Student: Which surface does this antibody Fv cover? The target is a FAS1-like dehydratase domain-containing protein from Actinomycetes, possibly just one domain of it.

Target: MSAPTSDVTGLGMTFGTFDEGRAWIGHRSEPRRAWFPIDRSMVLYYCSLVEDANPRYWEGEDCPPGLLMSLGFAPQWVPEYLARADMMFALSVPLPGHHIINASTTTEFERRPRVGDHVSIVEEVDSISEPKTTRVGTGVFITTVSTFSDQHGEVIGRNTNVLFRYDTADSEGAS

Starting Fv: VH: EVQLLESGGGLVQPGGSLRLSCAASGFTFSSYKMNWVRQAPGKGLEWVSSIDDDGDFIYYADSVKGRFTISRDNSKNTLYLQMNSLRAEDTAVYYCAGSNRYGYMDVWGQGTTVTVSS VL: DIQMTQSPSSLSASVGDRVTITCRSSQRISTNLNWYQQKPGKAPKLLIFVAKTLQSGVPSRFRGSGSETDFTLTISGLQPEDSATYYCQQHYDGPYTFGGGTKVEIK

A model of the two together, with the target as the first chain:
């Protein structure tokens, strides 16, 4: 198959064959540091936005688990010399499929995140399904596990995400 | 177009110091992890040190720990290696190499030669 | 530290031959293994990453295989320009160690 193995689009998706993608099962990313440590104003702003009244956040040092998930993403804008490659690992795997849909996400915690945690993230490709045809199209499910750790290397939690990368059946000229 | 250019090599006495620089162009330097890899005359490649894109994760080979310091300045697209307490066994060609988040070095400089001799 | 053991240290083969180089890691490294080619006087060049994926522009006669601890680089139909030293490198955990190298010479 002569398809490019490392082609990258403007969305950061890498295209390739199913066989090229299977080579990535078990591949582990380099660690990356969240842009910001968790601070108190960050927690209070988040709780205000989602109307979370729990006193552990307003009167204590605990961080809502939902805020932890958002720390994996880059700020909306940074100066170019600070730009980082923060693309989801699942999009970096060479696979067929020009469309994506998030099928599921599950997070398990070893402990509550706290104000003062400066989180690091390691991603791993857990599995890639055989090709499947669904109502939205034909493609593969890719499962990744993201491990969130504190500044001392202790695990805070793990996120398991399943993404479906697919093409619709309506275009025979798309290939 | 994509280019890494090392400089700062030369002849130095044992116990001396040198500072290597690596100037990057033609790609987004701040999104690359950077590495120093050395090769002694007639020998294989030896990984020396790595620094991630914003400097939070730094690694050293045991042979250079405590003597070498890697750093970067993303506003100047430049990687550095400060080498102190140099020894004869540090004699090598030093390569600057950029790696992506997938863990492979796809950008290499031409190397700069460091010779540690009396 | 993860130790990478390459074999053989050198080999001599004819144009058209099938050449096999092995790389063994001291611990499981999943598919976090790369192969590099280095010609005399030149910087190394990436051939294969993620154990099996060819870098753009690398001829299809090069093939990587293996996972975890045992990895192989195969050249099927050796060409004169393949005369070089080949290195594996793990990128699973720092320090990111290289194998000792395999020098391939044309008879």
């Amino acid at each position: 198959m002569s398809a490019p193995t490392s082609d990258v689009t403007g969305l950061g998706m890498t295209f390739g064959t199913f066989d090229e993608g299977r080579a990535w099962i078990g591949h582990r990313s380099e660690p990356r540091r969240a842009w910001f440590p968790i601070d108190r104003s960050m927690v209070l702003y988040y709780c205000s936005l989602v109307e979370d009244a729990n006193p552990r956040y307003w009167e204590g040092e605990d961080c809502p688990p939902g805020l932890l998930m958002s720390l994996g993403f880059a700020p909306q804008w940074v100066p170019e010399y600070l730009a980082r490659a923060d693309m989801m690992f699942a999009l970096s795997v060479p696979l067929p499929g020009h469309h994506i849909i998030n099928a599921s996400t599950t997070t398990e915690f070893e402990r509550r995140p706290r104000v003062g945690d400066h989180v690091s993230i390691v991603e791993e490709v857990d599995s890639i399904s055989e090709p499947k045809t669904t109502r939205v199209g034909t493609g593969v499910f890719i499962t990744t596990v993201s491990t969130f750790s504190d500044q001392h290397g202790e695990v805070i939690g793990r996120n398991t995400n399943v993404l479906f990368r697919y093409d619709t059946a309506d275009s025979e000229g798309a290939s | 177009e994509v280019q890494l250019l090392e400089s700062g090599g030369g002849l130095v006495q044992p116990g001396g110091s040198l500072r290597l620089s690596c100037a990057a162009s033609g790609f987004t330097f701040s999104s690359y992890k950077m590495n120093w890899v050395r090769q002694a005359p007639g020998k294989g490649l030896e990984w020396v040190s790595s620094i991630d894109d914003d400097g939070d994760f730094i690694y050293y080979a045991d042979s250079v720990k405590g003597r070498f310091t890697i750093s970067r300045d993303n506003s100047k697209n430049t990687l550095y290696l400060q080498m102190n307490s140099l020894r004869a066994e540090d004699t090598a060609v030093y390569y600057c190499a950029g790696s992506n988040r997938y863990g492979y070095m796809d950008v290499w400089g031409q190397g700069t030669t460091v010779t540690v001799s009396s | 530290d993860i130790q990478m053991t390459q074999s053989p240290s050198s080999l001599s083969a004819s144009v058209g031959d099938r050449v096999t180089i092995t790389c063994r890691s001291s611990q499981r490294i999943s598919t976090n293994l790369n192969w590099y080619q280095q010609k005399p006087g030149k910087a190394p060049k990436l051939l294969i990453f993620v154990a099996k994926t060819l870098q753009s522009g690398v001829p299809s006669r090069f093939r990587g295989s293996g996972s975890e601890t045992d990895f192989t680089l195969t050249i099927s139909g050796l060409q004169p320009e393949d005369s070089a030293t080949y290195y594996c490198q793990q990128h699973y955990d720092g320090p990111y160690t290289f194998g000792g190298g395999t020098k391939v010479e044309i008879k």

Tutor: The light chain (LC) lies along target Ala23 to Glu30, while the heavy chain (HC) covers Glu30 to Arg33 and Glu80 to Met87 and also reaches Trp24. The surface is mostly loop, with some helix. Numbering is sequential along each chain. All structures and binding changes here are computed, and none is confirmed by measurement. Each variant is compared with the reference, the best design so far.

Student: Would HC p.Asp52Glu + LC p.Leu54Val change how the Fv binds?

Tutor: Yes, predicted binding is far weaker. HC Asp52 only grazes target Pro31, and LC Leu54 has no steady contact. The variant cannot be placed reliably, and such sparse contacts do not explain why.

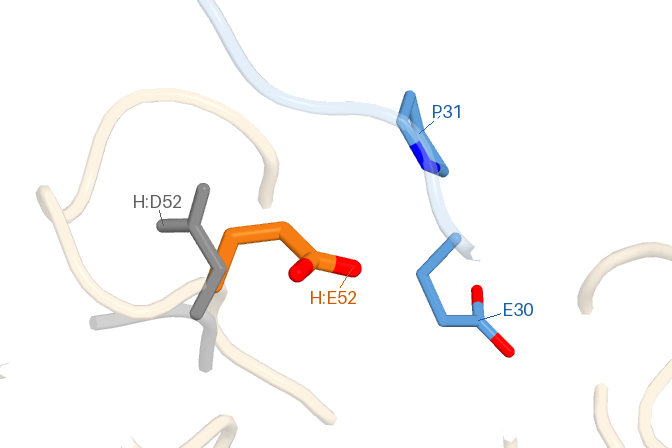
HC p.Asp52Glu near target Glu30 and Pro31, with the old side chain gray, the new one orange and target residues blue. Each close-up shows one of several predicted models, with close polar atoms joined by dashes; the text goes by what most predictions agree on, which may be fewer bonds.

Student: Is HC p.Phe57Trp predicted to be the better binder?

Tutor: No, it is predicted far worse. HC Phe57, in CDR-H2, rests against target Pro31, Arg32, Arg33 and Ser120. With tryptophan no dependable complex emerges, perhaps because the larger ring does not fit.

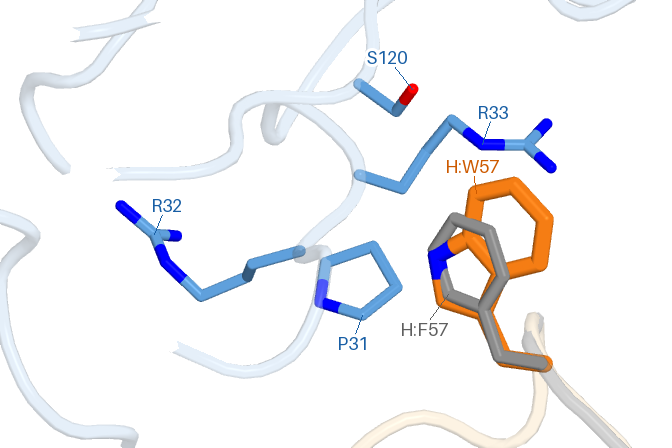
HC p.Phe57Trp with target Pro31, Arg32, Arg33 and Ser120.

Student: Does HC p.Asp56Ser + HC p.Tyr102Leu + LC p.Ser30Thr undermine what the reference does well?

Tutor: No, it builds on it in the prediction and becomes the reference. In CDR-H3, Leu102 keeps tyrosine's contacts with target Trp24 and Ser92, loses a backbone hydrogen bond to His27 and adds Phe89, a fitting neighbor for a nonpolar side chain. LC Thr30 keeps the hydrogen bond to target Gly26's backbone and also leans against it. HC Ser56 still touches target Arg33, and HC Asp53 gains a salt bridge to Arg84. No single substitution can take the credit.

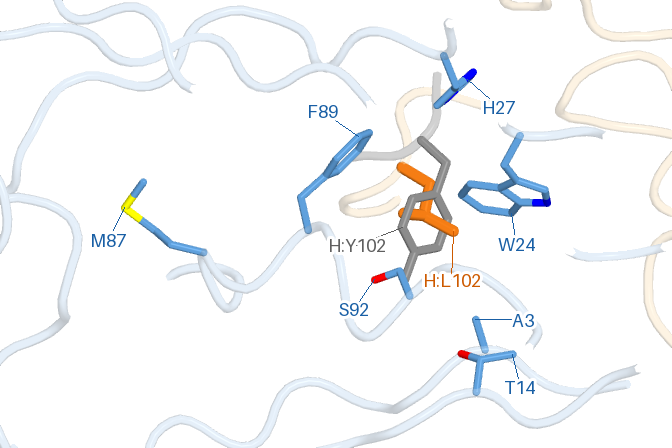
HC p.Tyr102Leu with target Trp24, His27, Met87, Phe89 and Ser92.

Student: Would HC p.Thr28Ser + HC p.Ser30Glu make the binder better?

Tutor: Probably not; it looks far worse. In CDR-H1, Ser30 hydrogen-bonds to the backbone of target Glu80, Tyr81 and Ala83, whereas glutamate merely brushes them. HC Ser31 loses its bond to Ala83, and position 28 its faint contact. A long, acidic side chain plausibly suits this backbone edge poorly.

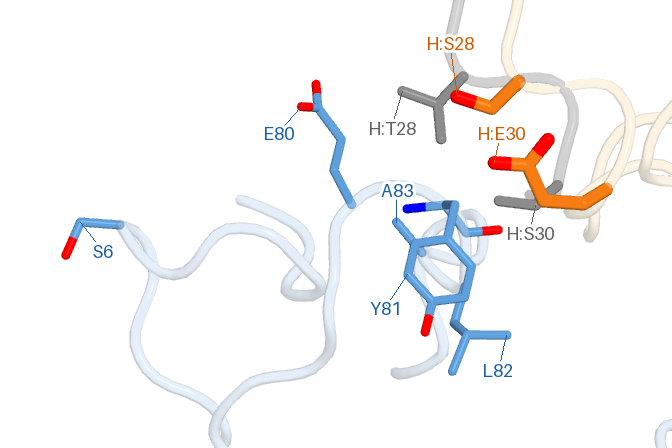
HC p.Ser30Glu and HC p.Thr28Ser with target Glu80, Tyr81, Leu82 and Ala83.

Student: Would LC p.Thr31Ile alter binding?

Tutor: Yes, it is predicted to strengthen it, giving a new reference. This CDR-L1 position trades a hydrogen bond to target His27 for packing against Trp24, Gly26 and His27, and HC Leu102 now rests on His27 too. Several nearby LC hydrogen bonds disappear, so covering these rings with nonpolar surface seems to be worth more.

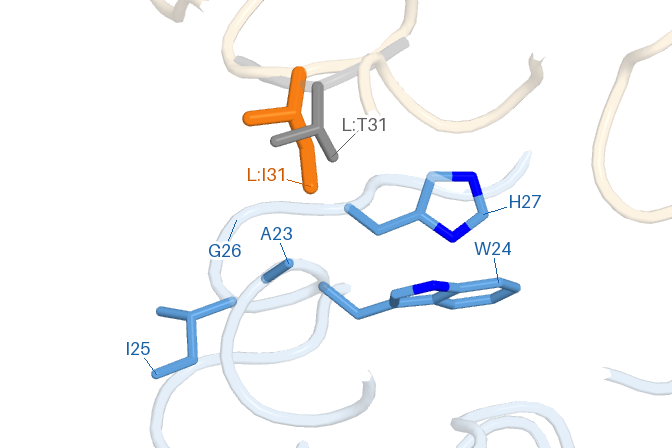
LC p.Thr31Ile beside target Ala23 to His27.

Student: Is HC p.Arg101Pro + LC p.Ile31Val predicted to bind better?

Tutor: Yes, predicted better, and it becomes the reference. HC Arg101 forms a salt bridge with target Glu123 but sits near the like-charged Arg32. Proline drops both interactions and keeps contact with Ala85. LC Val31 touches only target His27. Relieved repulsion or a stiffer CDR-H3 may help, though the substitutions are not separated.

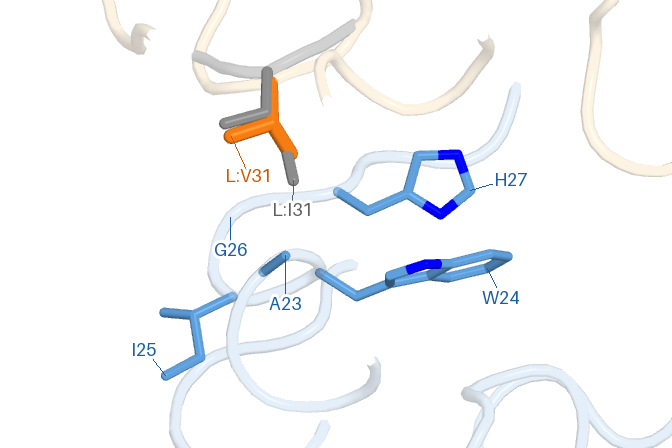
LC p.Ile31Val beside target Ala23 to His27.

Student: Does HC p.Ser31Asp + HC p.Asp53Asn + LC p.Asn32Ser undermine the reference?

Tutor: Yes, severely, by prediction. HC Asp31 adds hydrogen bonds to the backbone of target Arg84 and Ala85, but HC Asn53 cannot form the Arg84 salt bridge. LC Ser32 leaves target Arg28 to bond with His27, which loses contact with HC Leu102. The blame cannot be assigned from this variant.

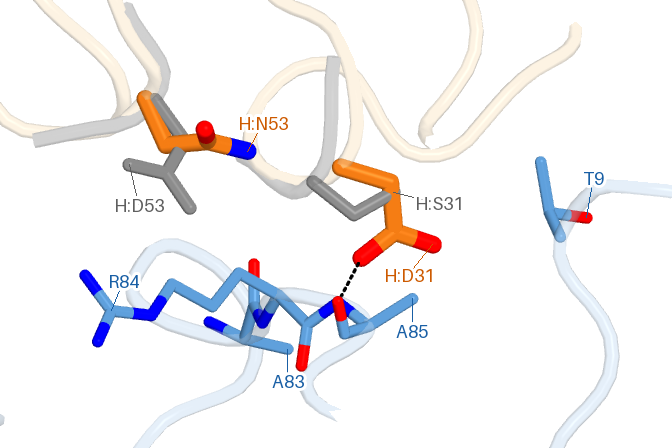
HC p.Ser31Asp and HC p.Asp53Asn with target Ala83, Arg84 and Ala85.

Student: Would HC p.Ser31Arg + HC p.Phe57Leu + LC p.Tyr96Val be an improvement?

Tutor: Probably not; it looks unchanged, so the reference stays. HC Arg31 gains a salt bridge to target Asp86 and a hydrogen bond to Arg84's backbone. HC Leu57 still covers target Pro31 to Arg33 but misses Ser120, and LC position 96 loses Glu30. Gains and losses may cancel.

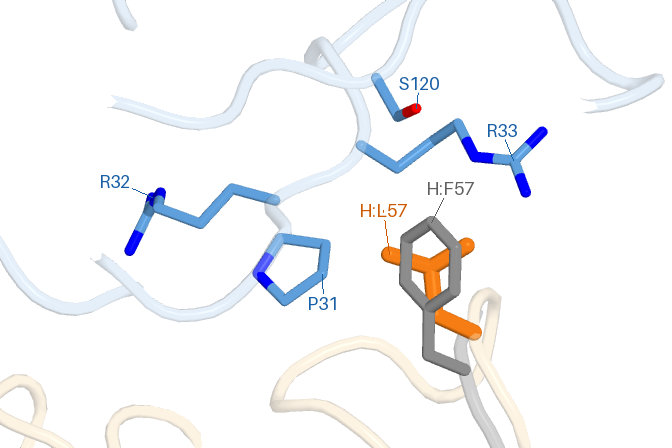
HC p.Phe57Leu with target Pro31, Arg32, Arg33 and Ser120.

Student: Would LC p.Tyr92His bind any differently?

Tutor: Yes, more weakly in the prediction. In CDR-L3, both side chains lie against target Arg28 and hydrogen-bond to it, and histidine even adds a backbone bond. Tyrosine's larger, electron-rich ring may suit arginine better. HC Phe57 also loses target Arg32, and HC Leu102 loses His27.

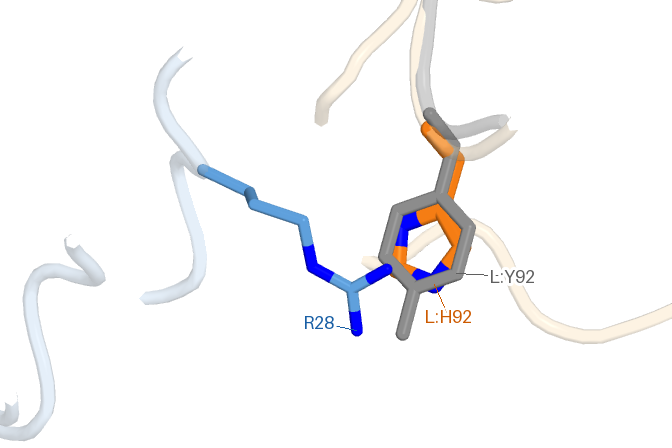
LC p.Tyr92His with target Arg28.

Student: Is LC p.Asn32Tyr + LC p.Lys52Asn predicted to be the better binder?

Tutor: No, predicted much worse. LC Asn32 sits against target Arg28 and bonds to its backbone, while LC Lys52 touches Ala23. The variant has no trustworthy placement, so crowding by tyrosine is only a guess.

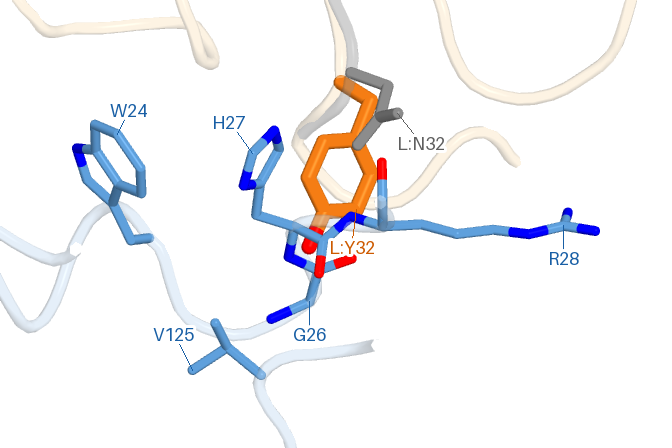
LC p.Asn32Tyr, laid onto the reference's pose, with target Trp24, Gly26, His27 and Arg28.

Student: Does HC p.Leu102Ser + LC p.Val50Asn + LC p.Thr53Ile undermine the reference's hold?

Tutor: Yes, it is predicted to undermine it greatly. HC Leu102 nestles among target Trp24, His27, Met87 and Ser92, whereas serine scarcely reaches Trp24. In CDR-L2, Asn50 gives up Trp24 and bonds to His27, while Ile53 swaps a hydrogen bond to Trp24 for packing against it and Ala23. That apparently cannot replace the lost nonpolar cover.

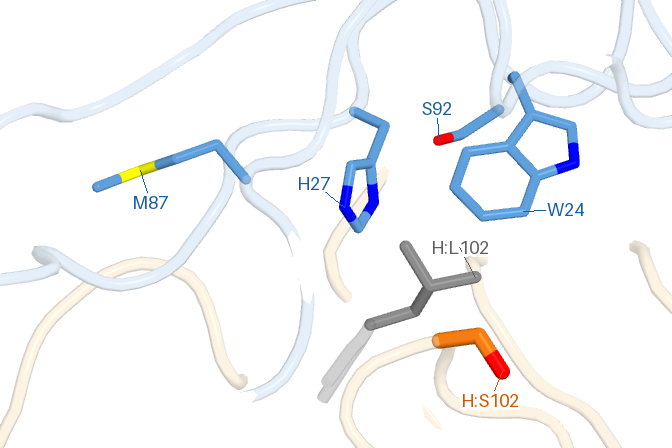
HC p.Leu102Ser with target Trp24, His27, Met87 and Ser92.

Student: Would LC p.Thr30Tyr make the binder better?

Tutor: Probably not; it looks worse. Tyrosine still touches target Gly26 but loses threonine's hydrogen bond to its backbone, probably because its hydroxyl sits too far out. HC Leu102 also slips off target His27.

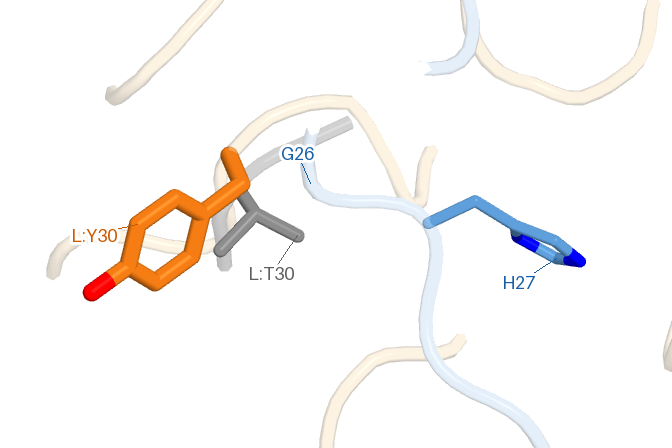
LC p.Thr30Tyr with target Gly26 and His27.

Student: Would LC p.Thr30Ser + LC p.Val31Thr change binding?

Tutor: Yes, predicted binding is far weaker. Both return to their starting residues. LC Ser30 bonds to the backbone of target Gly26 and His27, and LC Thr31 bonds to His27, but their packing goes, as does HC Leu102's against His27. Again, hydrogen bonds seem a poor substitute for nonpolar contact here.

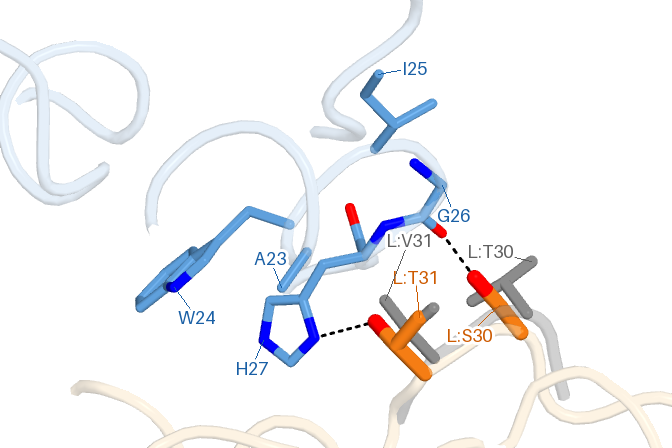
LC p.Val31Thr and LC p.Thr30Ser beside target Ala23 to His27.

Student: Is HC p.Leu102Phe + LC p.Val31Leu + LC p.Lys52Arg predicted to bind better?

Tutor: No, predicted far worse. HC Phe102 keeps target Met87 and Ser92 but loses Trp24 and His27. LC Leu31 reaches target Trp24, Gly26 and His27, while LC Thr30 stops leaning on Gly26 and LC Arg52 hardly meets Ala23. All the substitutions add bulk, so shape may matter as much as hydrophobicity.

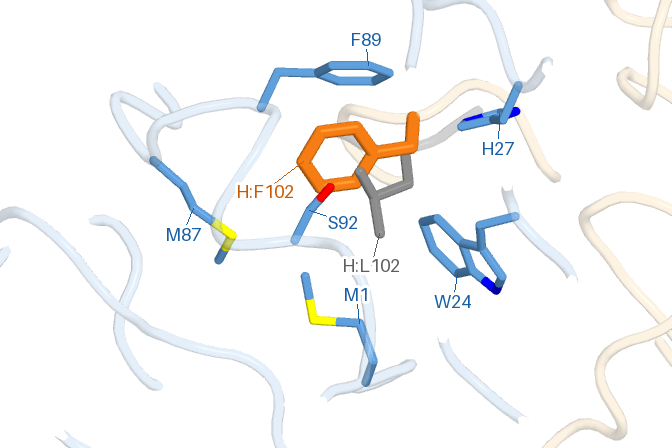
HC p.Leu102Phe with target Trp24, His27, Met87, Phe89 and Ser92.

Student: Does HC p.Asp53Tyr undermine the reference?

Tutor: No, it is predicted to keep pace, and the reference stays. This CDR-H2 position exchanges its salt bridge with target Arg84 for packing against it. HC Asp54 also pairs with that arginine in the reference, which may cushion the loss.

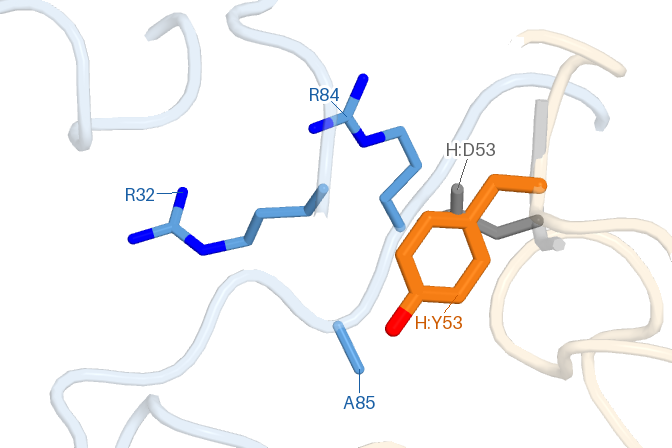
HC p.Asp53Tyr with target Arg32, Arg84 and Ala85.

Student: Would HC p.Asp53Asn make the binder better?

Tutor: Probably not; it looks unchanged. Asparagine likewise rests against target Arg84 without a salt bridge, so this charge appears dispensable. The earlier drop involving this substitution therefore likely comes from HC p.Ser31Asp, LC p.Asn32Ser or the combination.

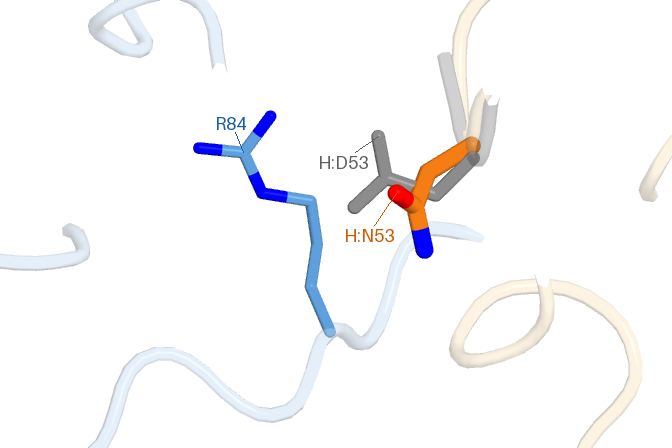
HC p.Asp53Asn with target Arg84.

Student: Which design is best overall?

Tutor: The one carrying HC p.Asp56Ser + HC p.Arg101Pro + HC p.Tyr102Leu + LC p.Ser30Thr + LC p.Thr31Val. It is predicted to bind far better than the start, with a confidently modelled interface.

Final Fv: VH: EVQLLESGGGLVQPGGSLRLSCAASGFTFSSYKMNWVRQAPGKGLEWVSSIDDDGSFIYYADSVKGRFTISRDNSKNTLYLQMNSLRAEDTAVYYCAGSNPLGYMDVWGQGTTVTVSS VL: DIQMTQSPSSLSASVGDRVTITCRSSQRITVNLNWYQQKPGKAPKLLIFVAKTLQSGVPSRFRGSGSETDFTLTISGLQPEDSATYYCQQHYDGPYTFGGGTKVEIK

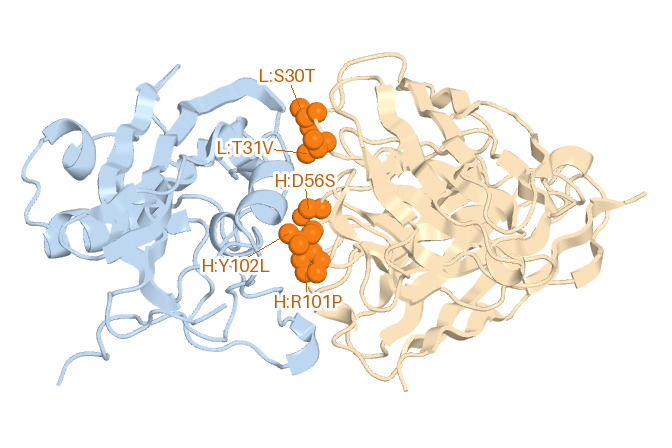
The final complex, with the target pale blue, the binder pale orange and side chains that differ from the start as orange spheres.

Student: What does this target want from a binder?

Tutor: The predictions favor compact nonpolar side chains around target Trp24 and His27: leucine at HC 102, valine or isoleucine at LC 31, and valine at LC 50. They favor short hydroxyl side chains against exposed backbone, with HC Ser30 by target Ala83 and LC Thr30 by Gly26. Target Arg28 is held by LC Asn32, Tyr92 and Asp93, and Pro31 to Arg33 by HC Phe57. Near target Arg32, uncharged HC Pro101 features in the best design. HC Asp54 pairs with target Arg84, while HC 53 tolerates neutral replacements.

The predictions disfavor tryptophan at HC 57, tyrosine at LC 30 and histidine at LC 92. Less certainly, since these come with other substitutions, they argue against glutamate at HC 30, serine or phenylalanine at HC 102, and replacing LC Asn32. Above all, they discourage trading well-fitted packing around target Trp24 and His27 for extra hydrogen bonds.